Side-chain mutations in a nanobody against a NIPSNAP domain

The target was a NIPSNAP domain-containing protein, and the binder was a nanobody (VHH). The site spanned helices, strands and a loop of the target, with charged and aromatic side chains close together.

Target sequence: MIYDMRIYDLQPGSVPQYMKAVEEVAIKIRDDYGVKLAGWYYTDIGPLNRIVHIWAYEDYTHFEKAREQVRSDPRWNNEYMPRVRGLAVKQQDMIMKGADFFPGPQ

Starting nanobody: EVQLVESGGGVVQPGGSLRLSCAASGFTISSYGMSWVRQAPGKGPEWVSWISRKGGNTFYADSVKGRFTISRDNSKNTLYLQMNSLRPEDTALYYCARDDDDGNPLPPDYSSQGTLVTVSS

A model of the two together, with the target as the first chain:
Amino acid sequence: MIYDMRIYDLQPGSVPQYMKAVEEVAIKIRDDYGVKLAGWYYTDIGPLNRIVHIWAYEDYTHFEKAREQVRSDPRWNNEYMPRVRGLAVKQQDMIMKGADFFPGPQ
Amino acid sequence: EVQLVESGGGVVQPGGSLRLSCAASGFTISSYGMSWVRQAPGKGPEWVSWISRKGGNTFYADSVKGRFTISRDNSKNTLYLQMNSLRPEDTALYYCARDDDDGNPLPPDYSSQGTLVTVSS
Repeated sequence: MIYDMRIYDLQPGSVPQYMKAVEEVAIKIRDDYGVKLAGWYYTDIGPLNRIVHIWAYEDYTHFEKAREQVRSDPRWNNEYMPRVRGLAVKQQDMIMKGADFFPGPQ
Repeated sequence: EVQLVESGGGVVQPGGSLRLSCAASGFTISSYGMSWVRQAPGKGPEWVSWISRKGGNTFYADSVKGRFTISRDNSKNTLYLQMNSLRPEDTALYYCARDDDDGNPLPPDYSSQGTLVTVSS
């Protein structure tokens, strides 16, 4: 199990809009390709308008295949992207492993 | 150093055609989906088109669908945009961008200048 952690700084006040698009569209599309939500957080105190979201993949082979499948999915491009494009102004990504004591998403 | 250098812009009459090129250096474009983005005078950025890492999948904004064709040559590290049936509303500064896996163009903190397309009679 590997984890793709993404840290986005969003346009001021756009966290609710971004979060709603994720809930209504992105989670199902990713789940259809075996990509599981492992965490989704936004700042309450500190650098505002920041989200941290983490997605679980089986291994690097699944990661490479699934990210192409998700990105090329008509629903992602026609339903999700119009709702979120332009809202993220900075991003950082990292691929992580879970600690042995962490069971991952069930 | 990551660089994207756009070229092929110019002045063209309505109904004309242009082919834009985007030469990448400092990274291998085959590792990324790539987008074209445009910015008209006095307006915010508008996403135009996207192409997958291997070129098998493409998507277009409704405003350009059927007129523009995105392509890539990974062996030359270069992205292209063929623009046909150009209209005055296509007048903009055009630039290419690497795609994050969510489909957001990466921030413009790299030194891209873009290429200006002017469509006027």

Residues are numbered sequentially along each chain, without an antibody numbering scheme. All structures and rankings here came from computed predictions of the interface, and no affinity was measured.

In the starting model, the nanobody's third complementarity-determining region (CDR3) presented a run of aspartates, D99 to D102, to target R6, R30, R67, R71 and Q91. CDR2 and its flanking residues lay against the helical stretch from target E64 to N77, while nanobody W47 rested on target R85. Each trial was made from, and compared with, the best design up to that point, called the parent sequence.

Trial 1. D99->M, near the start of CDR3, ranked far worse than the parent sequence. The aspartate had formed a salt bridge with target R71, which uncharged methionine cannot replace. The variant had no reliable pose on the target, so the lost charge pair was a likely explanation only.

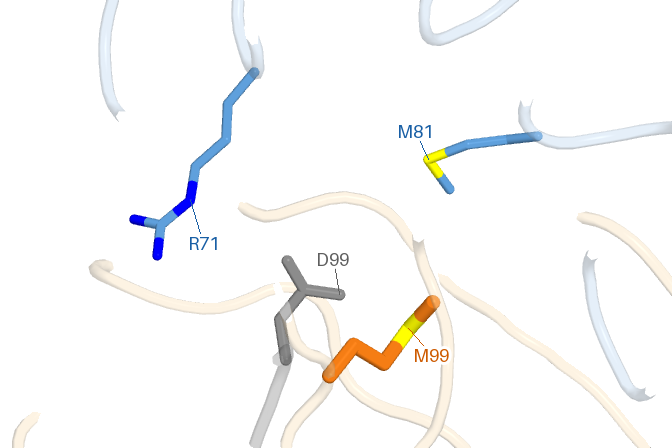
Nanobody D99->M beside target R71 and M81, with the old side chain in gray, the new one in orange and target residues in blue. In every panel, a dashed line is a polar contact in that particular model; the text follows the consensus of the predictions, so the two can differ.

Trial 2. The pair W50->S + D102->I ranked far worse. Nanobody W50, at the edge of CDR2, had lain against target R71 and S72. Nanobody D102 had made salt bridges to target R6 and R30, along with hydrogen bonds and packing contacts to Y8 and W76. The mutations removed a broad aromatic surface and a charge together, and the loss could not be assigned to either.

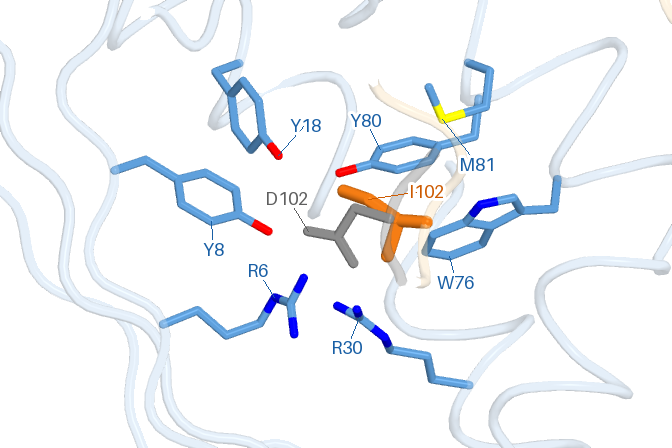
Nanobody D102->I among target R6, Y8, R30 and W76.

Trial 3. With L106->Q, farther along CDR3, the design ranked worse. Leucine had rested against target Q91. Glutamine could in principle hydrogen-bond there, but no dependable pose emerged to show it, and the position appeared to prefer leucine's nonpolar surface.

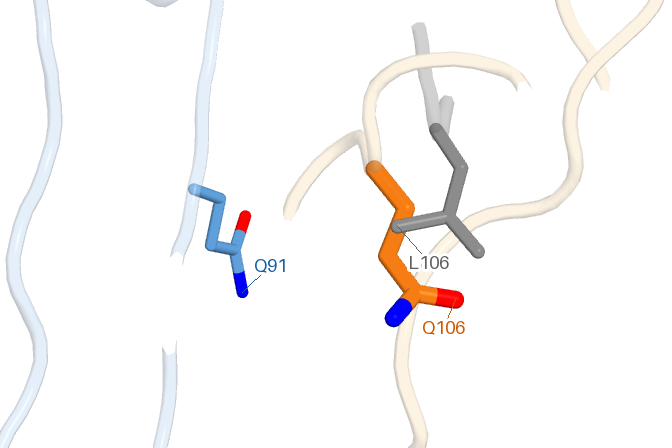
Nanobody L106->Q next to target Q91.

Trial 4. The CDR2 mutation R53->Q ranked far worse. Arginine had formed salt bridges with target E64 and E68, although it also sat near the positive charge of target R67. A neutral amide gives up both attraction and repulsion, so the result suggested that the attraction had mattered more.

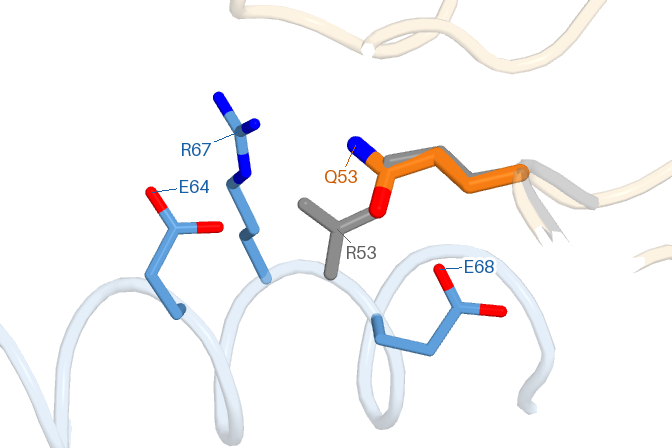
Nanobody R53->Q laid onto the earlier design's pose, with target E64, R67 and E68.

Trial 5. S31->R + S52->K gave a far worse ranking. Nanobody S31, in CDR1, had only grazed target R67, whereas nanobody S52, in CDR2, had hydrogen-bonded to target E68. The new arginine may have been repelled by target R67, or lysine may have been too long for serine's place. The variant's pose was uncertain, and the two effects were not separated.

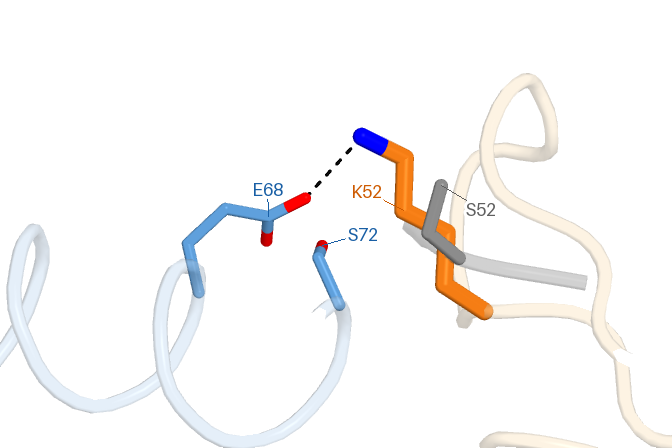
Nanobody S52->K near target E68 and S72.

Trial 6. N57->F, in CDR2, ranked far worse than the parent sequence. Asparagine had both touched target S72 and hydrogen-bonded to it. A phenyl ring needs more room and offers no equivalent bond, so its size or its lack of polarity could have been responsible.

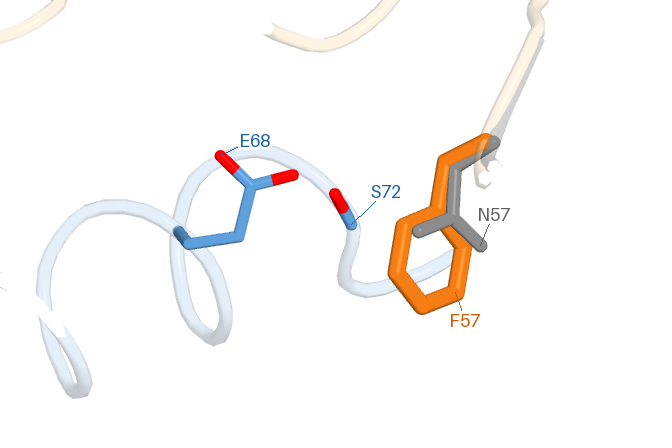
Nanobody N57->F placed on the earlier design's pose, beside target E68 and S72.

Trial 7. The mutation L106->I ranked worse, and the variant could not be placed with confidence. Isoleucine matches leucine in size and is similarly hydrophobic, but it branches closer to the backbone. Together with trial 3, this suggested that the contact with target Q91, or the local shape of CDR3, depended on leucine's particular geometry.

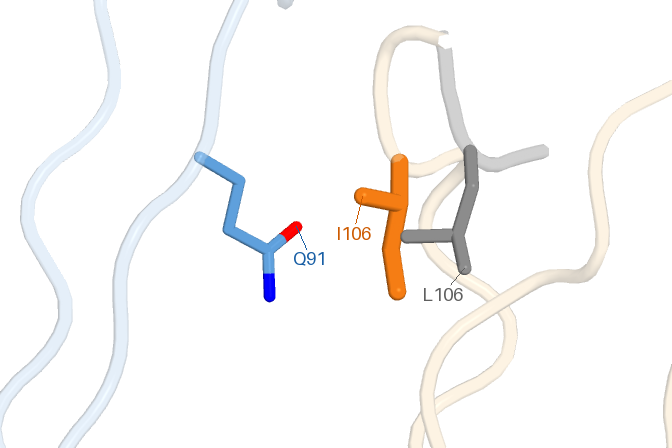
Nanobody L106->I alongside target Q91.

Trial 8. Combining S52->R + D100->N made the design rank far worse. Nanobody S52 had hydrogen-bonded to target E68, and nanobody D100 had bonded to and rested against target Q91. Asparagine kept aspartate's shape without its charge, while arginine added considerable length at position 52. Either change could have unsettled the interface.

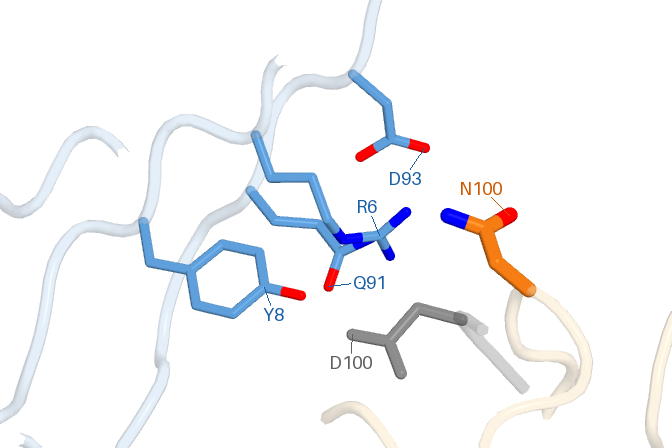
Nanobody D100->N overlaid on the earlier design's pose, with target R6, Y8, Q91 and D93.

Trial 9. F59->N + D100->R ranked far worse. The ring of nanobody F59, just after CDR2, had covered target S72, P74 and N77, and asparagine offered much less surface. At nanobody position 100, the partner of target Q91 became longer and reversed its charge in an arginine-rich site. Both were plausible costs, but neither was tested alone.

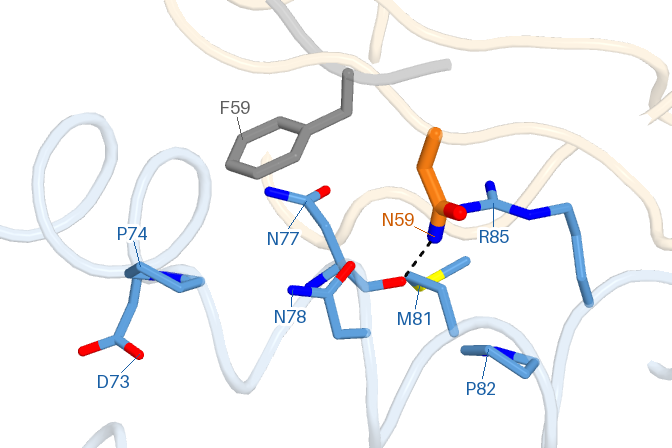
Nanobody F59->N facing target P74, N77, N78 and their neighbors.

Trial 10. On its own, S52->Y ranked far worse. Tyrosine retains a hydroxyl but carries it much farther from the backbone, probably too far to reproduce serine's hydrogen bond to target E68. Lysine, arginine and tyrosine were all consistent with limited room at this position, although only tyrosine was tested singly. The starting nanobody remained the parent sequence.

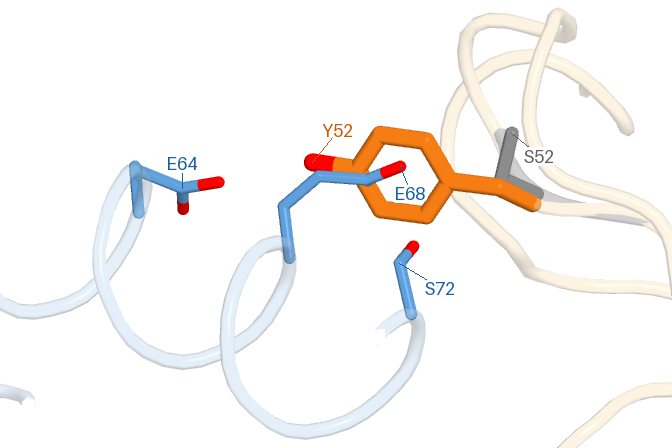
Nanobody S52->Y set on the earlier design's pose, near target E64, E68 and S72.

Trial 11. G33->W + G103->E ranked far better, and both mutations entered the parent sequence. Nanobody G33, in CDR1, had lacked any lasting contact, whereas tryptophan lay against target R71 and S72. Nanobody G103, in CDR3, had only brushed the target. Glutamate there hydrogen-bonded to target Y8, Y18 and Y80, pressed against W76 and formed a salt bridge with R30. Tyrosine hydroxyls and a nearby arginine are well suited to a carboxylate.

The pose also shifted. Nanobody W50 traded its contact with target R71 for a hydrogen bond to target N77, and nanobody N57 lost its bond to target S72. Both new side chains appeared to fill unused space, but their shares of the gain were not resolved.

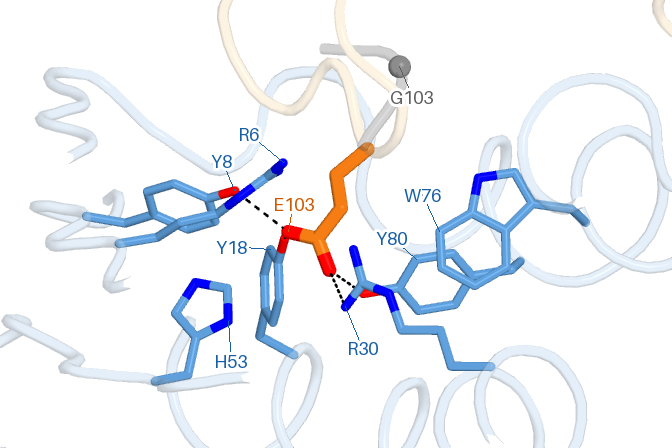
Nanobody G103->E among target Y8, Y18, R30, W76 and Y80.

Trial 12. F59->L ranked worse than the new parent sequence. Phenylalanine now lay against target N77 and N78, and leucine kept only the contact with N77. The pose moved, and nanobody W47 lost its contacts with target R85 and G86. The flat ring may have helped to seat this side of the nanobody.

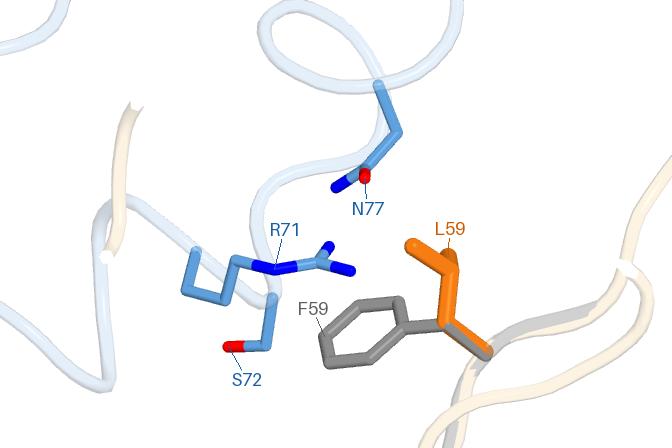
Nanobody F59->L with target R71, S72 and N77, the old binder laid onto the new pose.

Trial 13. D102->I, this time alone, ranked better and was carried forward. Aspartate's salt bridges with target R6, R30 and R67 gave way to packing against R67, V70 and W76, while the backbone hydrogen bond to target W76 persisted. With nanobody E103 supplying a negative charge next door, a hydrophobic side chain may have been more useful than another acid. The result cast suspicion on W50->S in trial 2, but did not settle the matter because the parent sequence had changed.

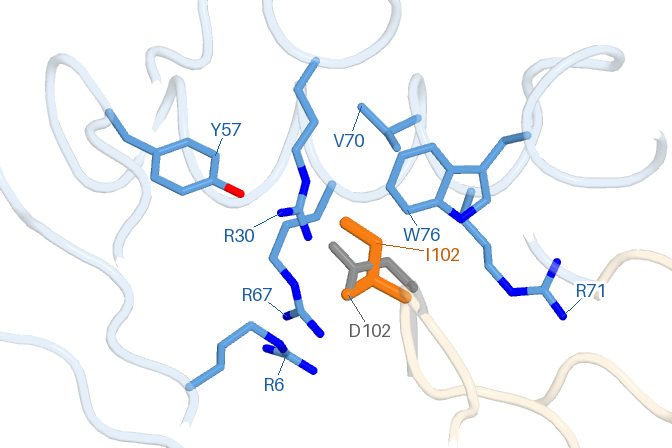
Nanobody D102->I surrounded by target R6, R30, R67, V70 and W76.

Trial 14. After E103->L, the design ranked worse. In the parent sequence, glutamate now paired with target R6 and still hydrogen-bonded to target Y8, Y18 and Y80. Leucine could make none of these bonds, and in a shifted pose it lay against target K90 and Q91 instead. The tyrosine pocket thus seemed to need a polar partner despite its aromatic walls.

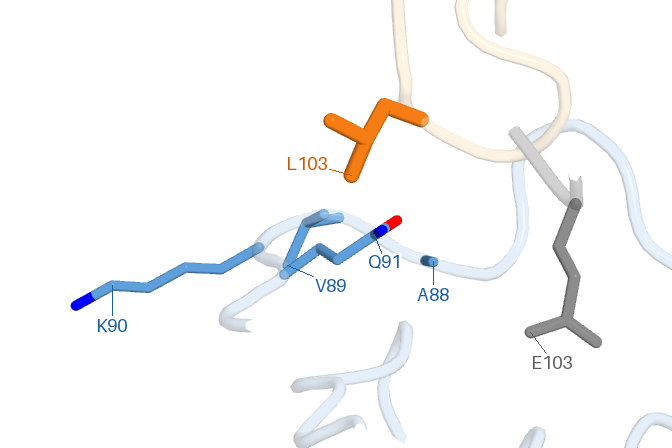
Nanobody E103->L near target A88, V89, K90 and Q91, the old binder superimposed on the new pose.

Trial 15. E103->W ranked far worse. Tryptophan made only glancing contact with target R6, Y8, Y18 and Y80, the residues to which glutamate had bonded. Its neighbors were affected too, as nanobody I102 lost contact with target V70 and nanobody P105 lost its backbone bond to target G86. The bulky ring probably disturbed the loop in addition to removing the carboxylate.

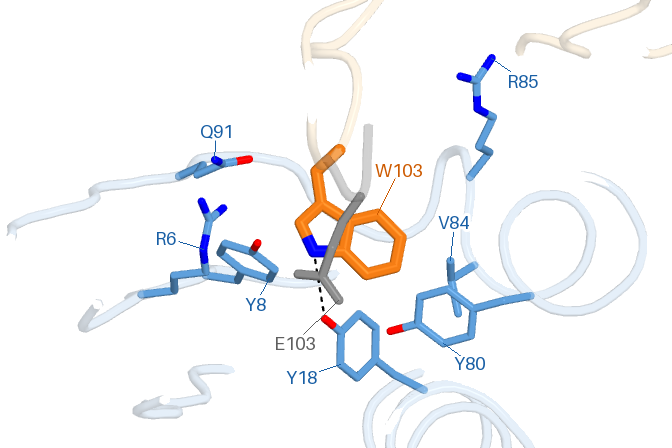
Nanobody E103->W beside target R6, Y8, Y18 and Y80.

Trial 16. The F59->H variant ranked worse. Histidine preserved the packing against target N77 and added a hydrogen bond to target N78. However, nanobody W50 no longer packed against target N77, and nanobody P105 lost backbone bonds to target G86 and A88. The added bond apparently did not repay these losses, and, as with leucine, the larger phenyl ring seemed the better fit.

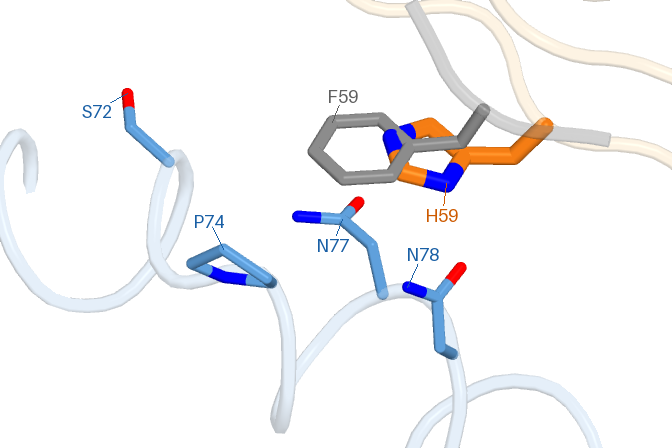
Nanobody F59->H with target S72, P74, N77 and N78.

Trial 17. W33->A produced a worse ranking. Tryptophan had covered target R71 and S72, whereas alanine made no consistent contact. Nanobody W50 picked up target R71 but gave up N77 and R85. This single mutation indicated that nanobody W33 contributed in its own right, perhaps partly by leaving the other tryptophan free to engage target N77.

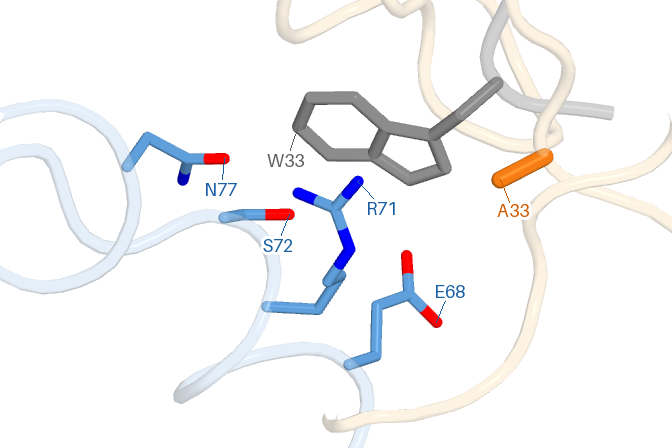
Nanobody W33->A opposite target E68, R71, S72 and N77.

Trial 18. P105->L, in CDR3, ranked better and was retained. Proline had rested against target Y8, A88 and Q91, with its backbone hydrogen-bonded to that of target G86, L87 and A88. Leucine kept this pairing, extended the packing to target Y18 and V84, and made a backbone hydrogen bond to target Q91. Elsewhere, nanobody D101 gained a salt bridge to target R67, while nanobody D99 lost one to target R85. The longer nonpolar side chain probably filled the space between the target's tyrosines and its loop more fully.

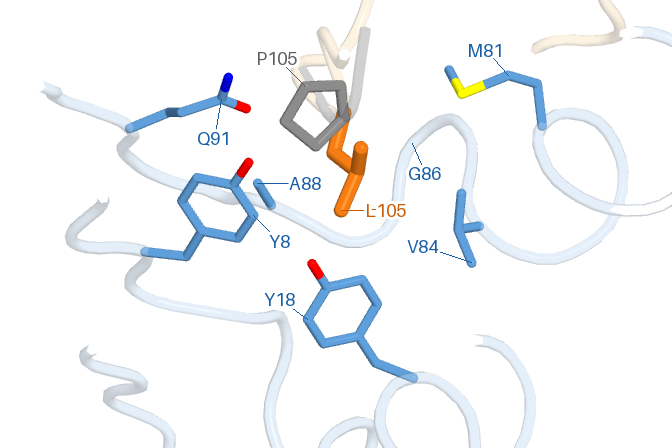
Nanobody P105->L among target Y8, Y18, V84, A88 and Q91.

The best design overall carried G33->W + D102->I + G103->E + P105->L. It ranked far better than the starting nanobody, and its interface was predicted with confidence.

Final nanobody: EVQLVESGGGVVQPGGSLRLSCAASGFTISSYWMSWVRQAPGKGPEWVSWISRKGGNTFYADSVKGRFTISRDNSKNTLYLQMNSLRPEDTALYYCARDDDIENLLPPDYSSQGTLVTVSS

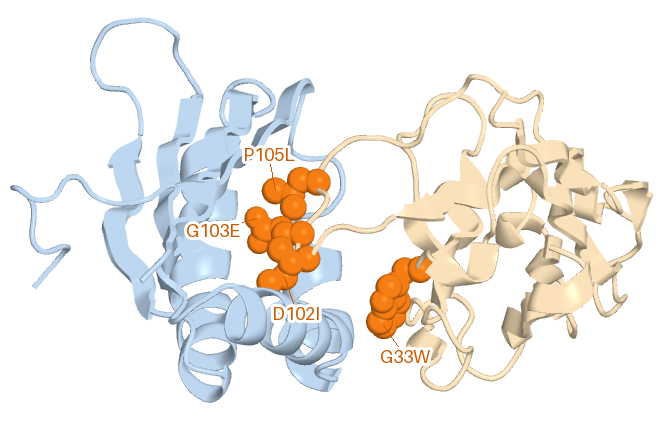
The whole final complex, with the target in pale blue, the nanobody in pale orange and the side chains that differ from the start as orange spheres.

Against this target, the predictions favored a CDR3 that combined acidic and hydrophobic side chains. Glutamate at nanobody position 103 satisfied the hydroxyls of target Y8, Y18 and Y80, while aspartates at nanobody positions 99 and 101 paired with target arginines. Around them, the models preferred isoleucine at 102 against target R67 and V70 (with the glutamate present), leucine at 105 against target Y18 and V84, and leucine at 106 along target A88 to Q91. On the target's helical face, they favored broad aromatic side chains, namely nanobody W33, F59 and, less certainly, W50, together with a positive charge at nanobody position 53 opposite target E68.

The predictions disfavored neutralizing nanobody D99 or R53, placing a hydrophobic residue at 103, shrinking the side chains at 33 or 59, and exchanging leucine at 106 even for its isomer. Large rings were also disfavored at nanobody positions 52 and 57, at least in the starting design. Added bulk was favored where a glycine or proline appeared to leave room and the new side chain suited the chemistry of the target surface facing it.